Designing a minibinder against a YwqK family antitoxin

A tryptophan set among other aromatic rings marks the binding site on the target, a YwqK family antitoxin from Micrococcales (the sequence may be one domain of it). The binder is a helical protein of 84 residues. All structures and outcomes here are computed rather than measured.

Target sequence: MSAVEHFDGEVKSGDAEYWYRSGRKKAEGRFADGLFTGTWTWWRDNGELLQQGAFVAGEQHGLWRRWHDTGALMDEGEWVHGKRSGEWTHYDKLGEVRRVVTHPAR

Starting binder: DPGELLREFEAAEDDSQRNAVVTDQIWELVDAGYLSEEQARSLIRTMWPLSLESDDPKVQERLDRLWEGVARLHDAVMRRLAAQ

Predicted structure:
């Protein structure tokens, strides 16, 4: 077993969890009408966080973060209507700001 | 820089990070007039759930085709626009 999913009829709906073959958590979140909704979290197979953020109707929305394979934050910023918006900050593996990219406000 | 997103795609460490880069590429294609918003949403809504089942080789092949197709189109379009 590598997943637990729930359905409303034939359509994915509700909480979902996924695991690596190792048994460690790979991803978790929710579906509504077959689409990603709410906060989704991904992990690396070493147990560290990989990526986290929310979806609205299958599109990325709100604050999103990614992490390096060391567990340090890699970048963060916002998605609005499925597009990056505003300032995105990128960090090196030592935690220092490497770059700030500004996207059009959405 | 027309090559930046392709380099990010190639550097991505897992499927969810690749999905995020390809989502950026899809929206740049919409902004450039090569995809409609409806086409973009359809691709994005298909791509993300597929990445959760990539242990199945048939699913991985579908996902690879989607990613590579978008990335190639995006690269060609961005290079064309940069040459104008």
């Amino acid at each position: 077993m590598s997943a637990v999913e729930h359905f409303d009829g034939e359509v994915k709906s509700g909480d979902a969890e996924y695991w690596y073959r190792s048994g460690r958590k790979k991803a978790e979140g929710r579906f509504a009408d077959g689409l990603f909704t709410g906060t989704w979290t991904w992990w690396r197979d070493n147990g560290e966080l990989l990526q986290q953020g929310a979806f609205v109707a299958g599109e990325q929305h709100g604050l999103w973060r990614r992490w390096h394979d060391t567990g340090a934050l890699m970048d963060e910023g916002e998605w609005v209507h499925g597009k990056r918006s505003g300032e995105w900050t990128h960090y090196d593996k030592l935690g220092e700001v490497r770059r700030v990219v500004t996207h059009p406000a959405r | 820089d027309p090559g930046e997103l392709l380099r990010e795609f190639e550097a991505a460490e897992d499927d969810s990070q690749r999905n995020a880069v390809v989502t950026d590429q899809i929206w740049e294609l919409v902004d450039a007039g090569y995809l409609s918003e409806e086409q973009a949403r359809s691709l994005i809504r298909t791509m993300w759930p597929l990445s959760l089942e990539s242990d199945d080789p048939k699913v991985q092949e579908r996902l690879d085709r989607l990613w590579e197709g978008v990335a190639r189109l995006h690269d060609a379009v961005m290079r064309r626009l940069a040459a104008q």

That tryptophan is the target's Trp42, on a strand. In the starting model, the binder's Trp48 lies against it and against the target's Phe36, Phe55, Gln60 and Trp64. Each design below makes one substitution in the binder and is compared with the parent, the best design so far.

1. True or false: relative to the parent, L52F is predicted to favor binding? False; it is predicted to disfavor it. The binder's Leu52, in helix 3, rests against the target's Tyr18, Phe36 and Trp40. Phenylalanine keeps these neighbors and also reaches Trp42, so lost contacts do not explain the result. The rigid ring may fit this aromatic patch less comfortably than leucine, which stays.

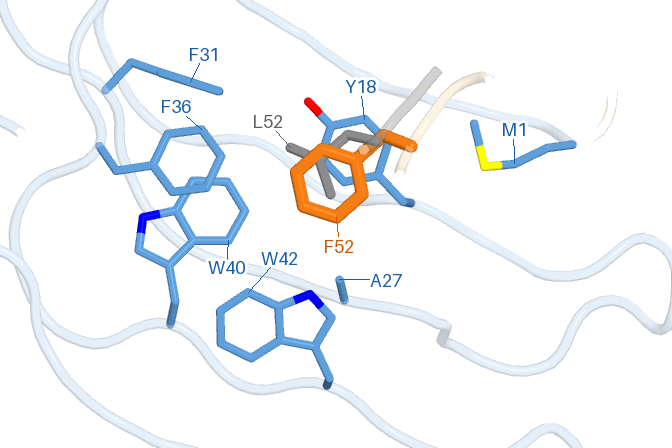
L52F beside the target's Tyr18, Phe36, Trp40 and Trp42, with the old side chain gray, the new one orange and target residues blue. Throughout, dashed lines are the polar contacts of just the one model drawn; the text counts only contacts that most of the models share.

2. How does W67Q fare against the target? It fares better in the prediction. Neither tryptophan nor glutamine at this helix 4 position touches the target consistently, and the binder's Ser16 loses a backbone hydrogen bond to the target's Gln51. The contacts do not account for the gain, which may arise within the binder itself. W67Q is carried forward.

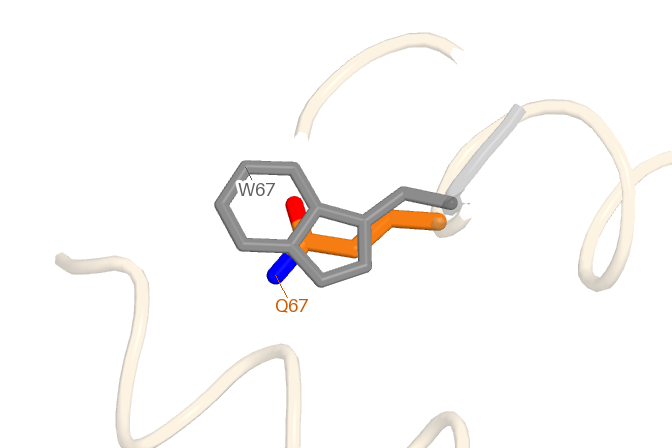
W67Q, with no target residue close enough to be drawn.

3. Briefly, what does E53D do to predicted binding? It has about no effect. The binder's Glu53, in helix 3, forms a salt bridge with the target's Lys12 but also sits near its negative Glu5. The shorter aspartate gives up both attraction and repulsion, which may roughly cancel. New polar contacts elsewhere, including binder Asp31 with target Lys83, bring no net gain. The parent stands.

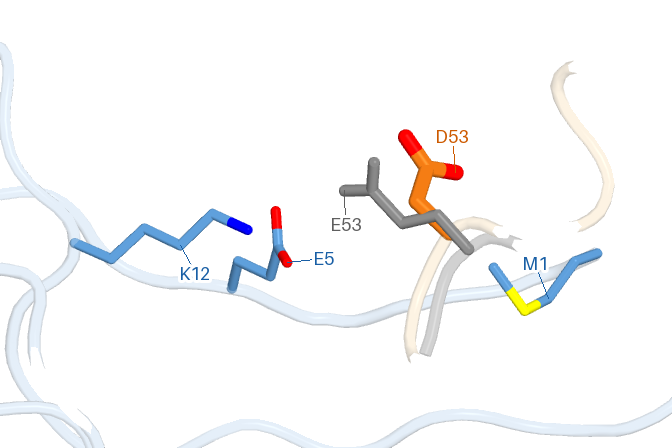
E53D with the target's Met1, Glu5 and Lys12.

4. True or false: P49R is expected to strengthen binding? True. Proline at this helix 3 position packs against the target's Phe36, which arginine only grazes. Elsewhere, the binder's Ser16 gains contact with the target's Leu50 and a hydrogen bond to Gln51, and binder Ser51 makes a backbone hydrogen bond to target Lys26, while some packing by binder Asp14 and Arg45 disappears. Arginine adds no partner of its own, so removing proline may let the helix settle differently. P49R joins the parent.

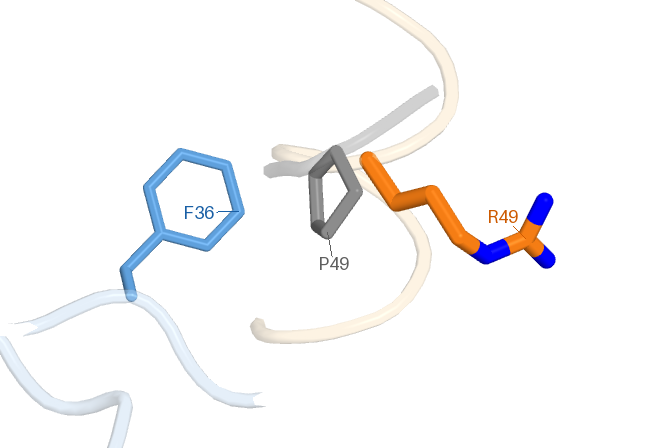
P49R next to the target's Phe36.

5. How does E53I compare with the parent? Its predicted binding is worse. Isoleucine gives up the salt bridge to the target's Lys12 and merely brushes Tyr18, while contacts elsewhere shift in both directions. Aspartate lost the same bridge without penalty, so a likelier cause is a hydrophobic, branched side chain with little to pack against. Glu53 stays.

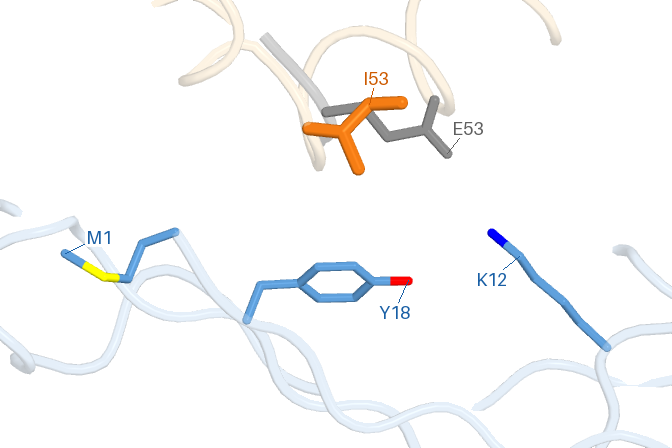
E53I with the target's Met1, Lys12 and Tyr18.

6. In short, does D55Q change modelled binding? Hardly at all. The binder's Asp55, in the loop after helix 3, touches the target's Met1 and makes a backbone hydrogen bond to its Arg21. Glutamine loses the first contact and keeps the second. A backbone bond can survive a change of side chain, which may explain the tolerance. The parent is kept.

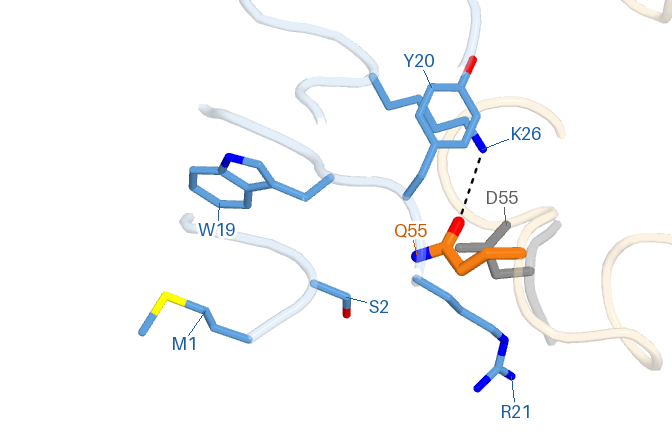
D55Q near the target's Met1, Arg21 and Lys26.

7. True or false: W27Y is predicted to favor binding? False; the prediction is far worse. The binder's Trp27, in helix 2, hydrogen-bonds to the backbone of the target's Gly82 and lies against Lys83. Tyrosine keeps the packing but loses the bond, and binder Arg41 loses its own bond to the backbone of target His81. The indole NH seems to anchor this target loop from a position that tyrosine's hydroxyl cannot match. Trp27 stays.

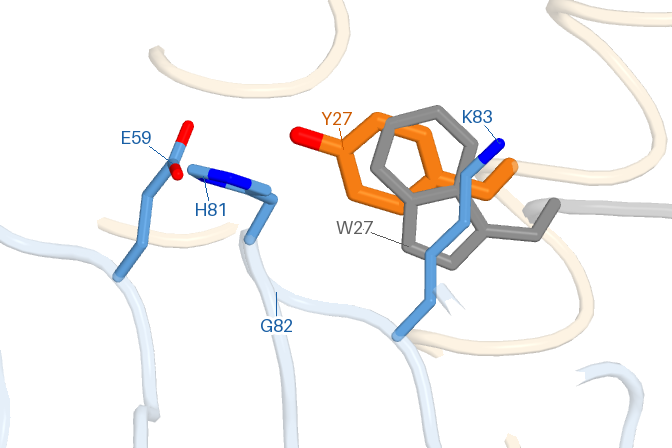
W27Y beside the target's His81, Gly82 and Lys83.

8. How does V21P fare against the target? It fares better in the model. Valine at this helix 2 position has no lasting target contact, and proline only skims the target's Arg66 and Arg84. Meanwhile, the binder's Glu8 trades a salt bridge with target Arg99 for one with Arg66, coming near Asp75 too, and binder Glu4 packs against Arg99. Binder Asp14 loses its bridge to target Arg44, and Ser16 its packing on target Leu50. Proline often bends a helix and may reposition these nearby residues. V21P is carried forward.

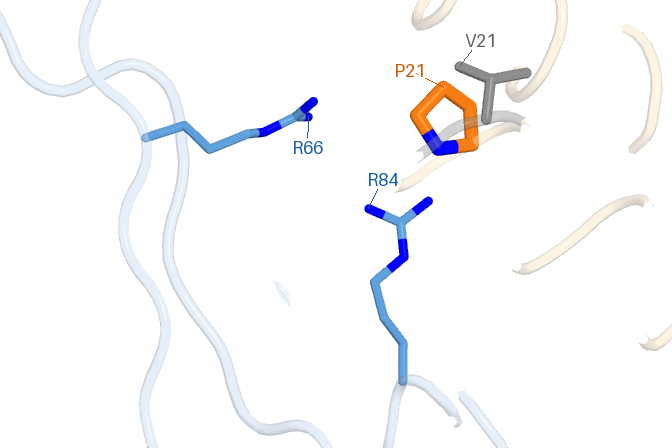
V21P with the target's Arg66 and Arg84.

9. Briefly, what does E8R do to predicted binding? It impairs it. The binder's Glu8, in helix 1, forms salt bridges with the target's Arg66 and Arg84, despite the nearby Asp75. Arginine finds no stable partner, and binder Glu4 also loses its hold on target Arg99. A positive charge is probably unwelcome among these arginines, and contacts gained elsewhere do not compensate. Glu8 stays.

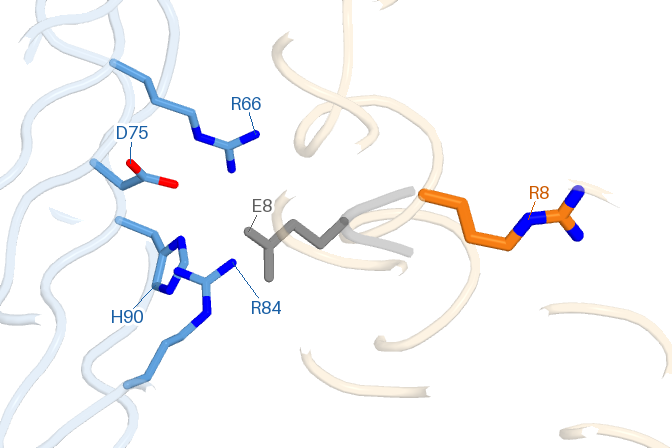
E8R with the target's Arg66, Asp75, Arg84 and His90.

10. True or false: Q39E is expected to strengthen binding? False; computed binding stays about the same. Neither glutamine nor glutamate at this helix 3 position makes a persistent target contact, so the added charge seems too distant to matter. The parent is unchanged.

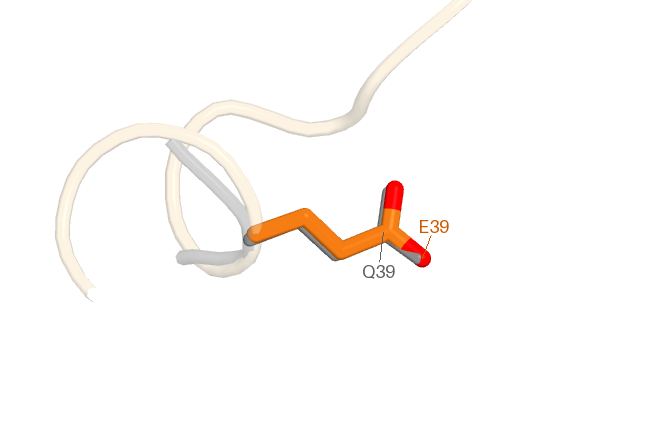
Q39E, with no target residue near enough to be shown.

11. How does S16Q compare with the parent? The two fare about equally in the prediction. The binder's Ser16, in helix 2, hydrogen-bonds to the target's Gln51. Glutamine keeps a backbone bond to Gln51 and reaches the target's Tyr20, while binder Leu52 loses contact with target Trp42. A flexible polar side chain appears able to fit here, without net benefit. Ser16 stays.

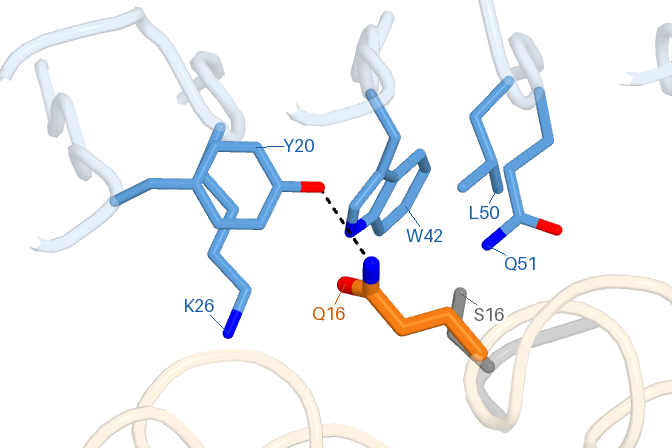
S16Q with the target's Tyr20, Trp42, Leu50 and Gln51.

12. In short, does E53N change modelled binding? It leaves it much the same. In the current parent, the binder's Glu53 only just reaches the target's Lys12, and asparagine makes equally faint contact with Met1, Tyr18 and Lys26. Taken with aspartate and isoleucine, this suggests that the position prefers a polar residue but needs no charge. The parent is kept.

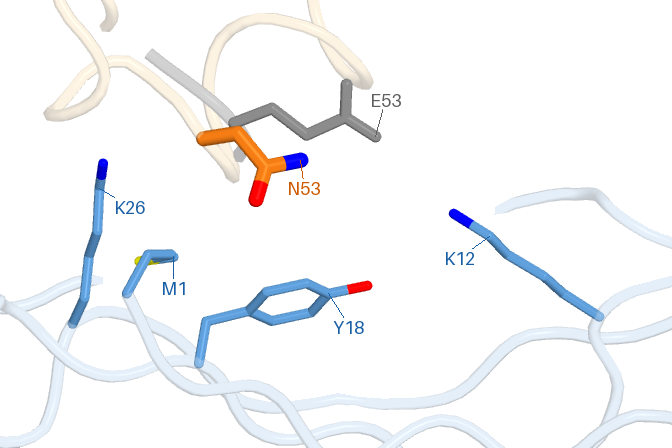
E53N with the target's Met1, Lys12, Tyr18 and Lys26.

13. True or false: L5G is predicted to favor binding? False; it is predicted to weaken it. The binder's Leu5, in helix 1, has only a glancing contact with the target's Arg84, and glycine has none. So small a loss explains little. Glycine tends to destabilize helices, and it may loosen the one that presents the binder's Glu4 and Glu8. Leu5 stays.

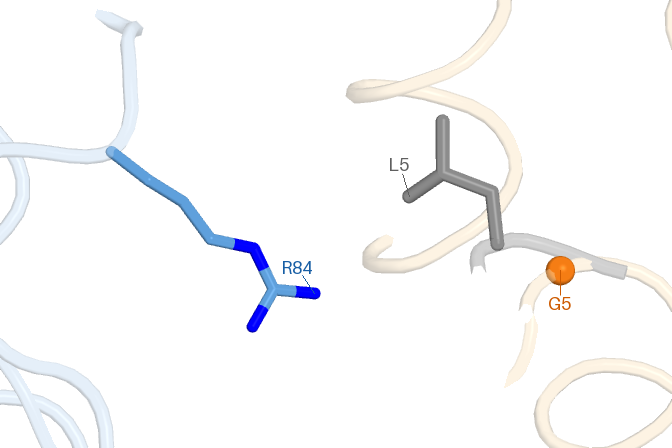
L5G near the target's Arg84.

14. How does Q17E fare against the target? It fares worse in the model. The binder's Gln17, in helix 2, hydrogen-bonds to the target's Arg44, Arg66 and the backbones of Leu50 and Trp67, and packs against Leu50, Arg66 and Met74. Glutamate forms salt bridges with Arg44 and Arg66 but keeps only the Leu50 packing, and binder Glu13 loses contacts with target His68 and Asp69. An amide can both donate and accept hydrogen bonds, whereas a carboxylate only accepts, which probably breaks the network. Gln17 stays.

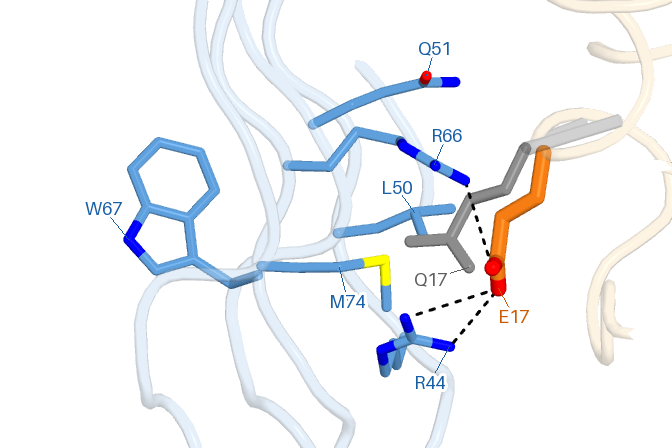
Q17E with the target's Arg44, Leu50, Arg66, Trp67 and Met74.

15. Briefly, what does R41H do to predicted binding? It makes little difference. The binder's Arg41, in helix 3, forms a salt bridge with the target's Glu59, and histidine replaces it with a hydrogen bond to the same residue. A polar partner seems sufficient here, even without a full positive charge. The parent stands.

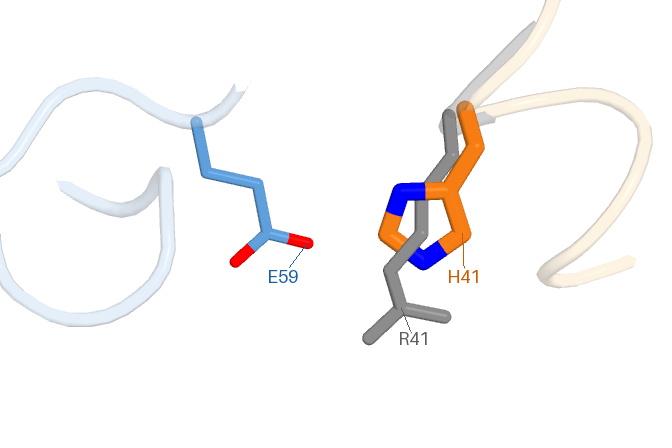
R41H beside the target's Glu59.

16. True or false: E10A is expected to strengthen binding? False; the prediction is essentially unchanged. The binder's Glu10, in helix 1, has no regular contact with the target, and neither does alanine. Alanine suits a helix, and this charge appears dispensable, unlike that of nearby Glu8. The parent is kept.

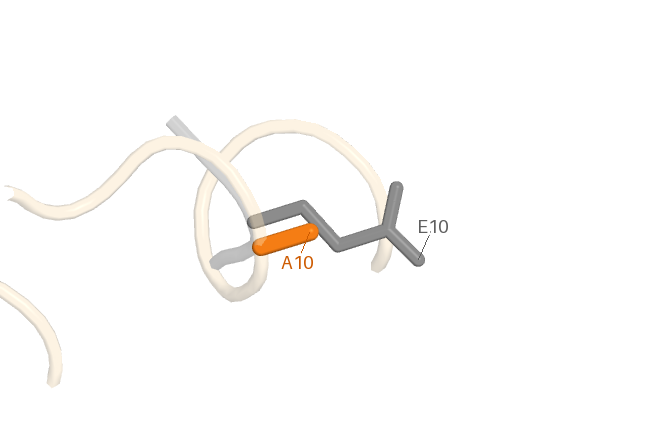
E10A, with no target residue within drawing range.

17. How does S16Y compare with the parent? Its predicted binding is far worse. Tyrosine drops serine's hydrogen bond to the target's Gln51 and lies against Leu50 and Arg66 instead. The binder's Glu4 loses its hold on target Arg99, and binder Glu8 its salt bridge to target Arg66. Since glutamine is tolerated here, the likely problem is a bulky, rigid ring that forces the binder into a different position. Ser16 stays.

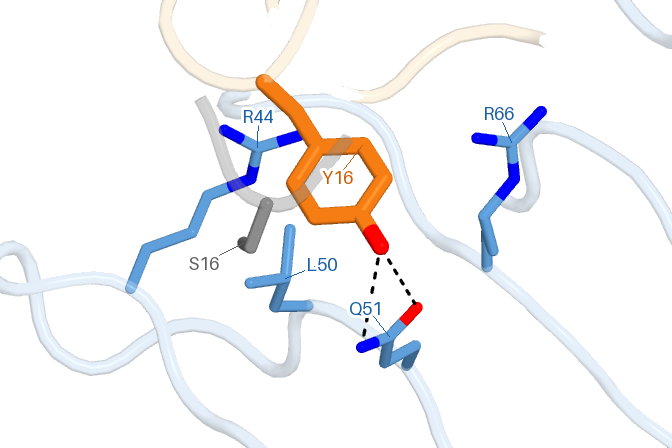
S16Y with the target's Arg44, Leu50, Gln51 and Arg66, the old binder being laid onto the new pose.

The best design overall is W67Q+P49R+V21P. It is predicted to bind far better than the starting binder, and its interface is modelled with confidence.

Final binder: DPGELLREFEAAEDDSQRNAPVTDQIWELVDAGYLSEEQARSLIRTMWRLSLESDDPKVQERLDRLQEGVARLHDAVMRRLAAQ

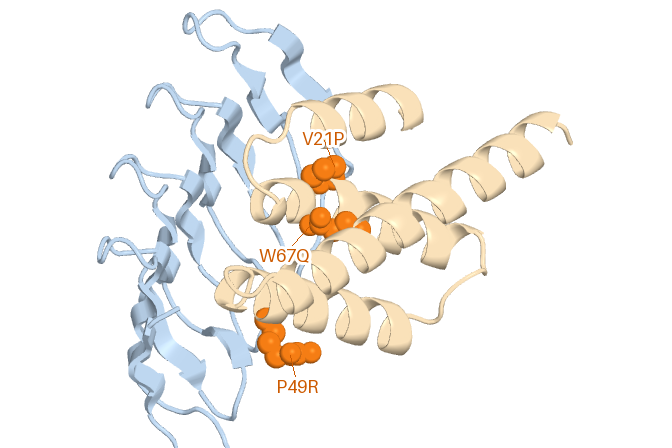
The final complex, with the target pale blue, the binder pale orange and the side chains that differ from the start as orange spheres.

What does this target want from a binder? The predictions favor hydrophobic packing on its aromatic strands. The binder's Trp48 covers the target's Phe36, Trp42, Phe55 and Trp64, although it is never substituted, so its importance is inferred from contacts alone. Beside it, position 52 does better with leucine than phenylalanine.

Around that patch, the predictions favor well-placed polar groups: tryptophan at binder position 27 for the backbone of target Gly82, glutamine at 17 for the network around target Arg44, Leu50 and Trp67, and serine or glutamine at 16 for target Gln51. The target's Arg66, Arg84 and Arg99 pair with acidic residues, supplied by the binder's Glu4, Glu8 and Asp24. Binder positions 10, 39, 41 and 55 tolerate the changes tried, and 53 accepts several polar residues.

The models also favor Pro21, Arg49 and Gln67 in the binder, which scarcely touch the target, if at all, and probably act through the binder's shape or placement. They argue against tyrosine at binder positions 16 and 27, a positive charge at 8, a negative charge at 17, glycine at 5 and isoleucine at 53.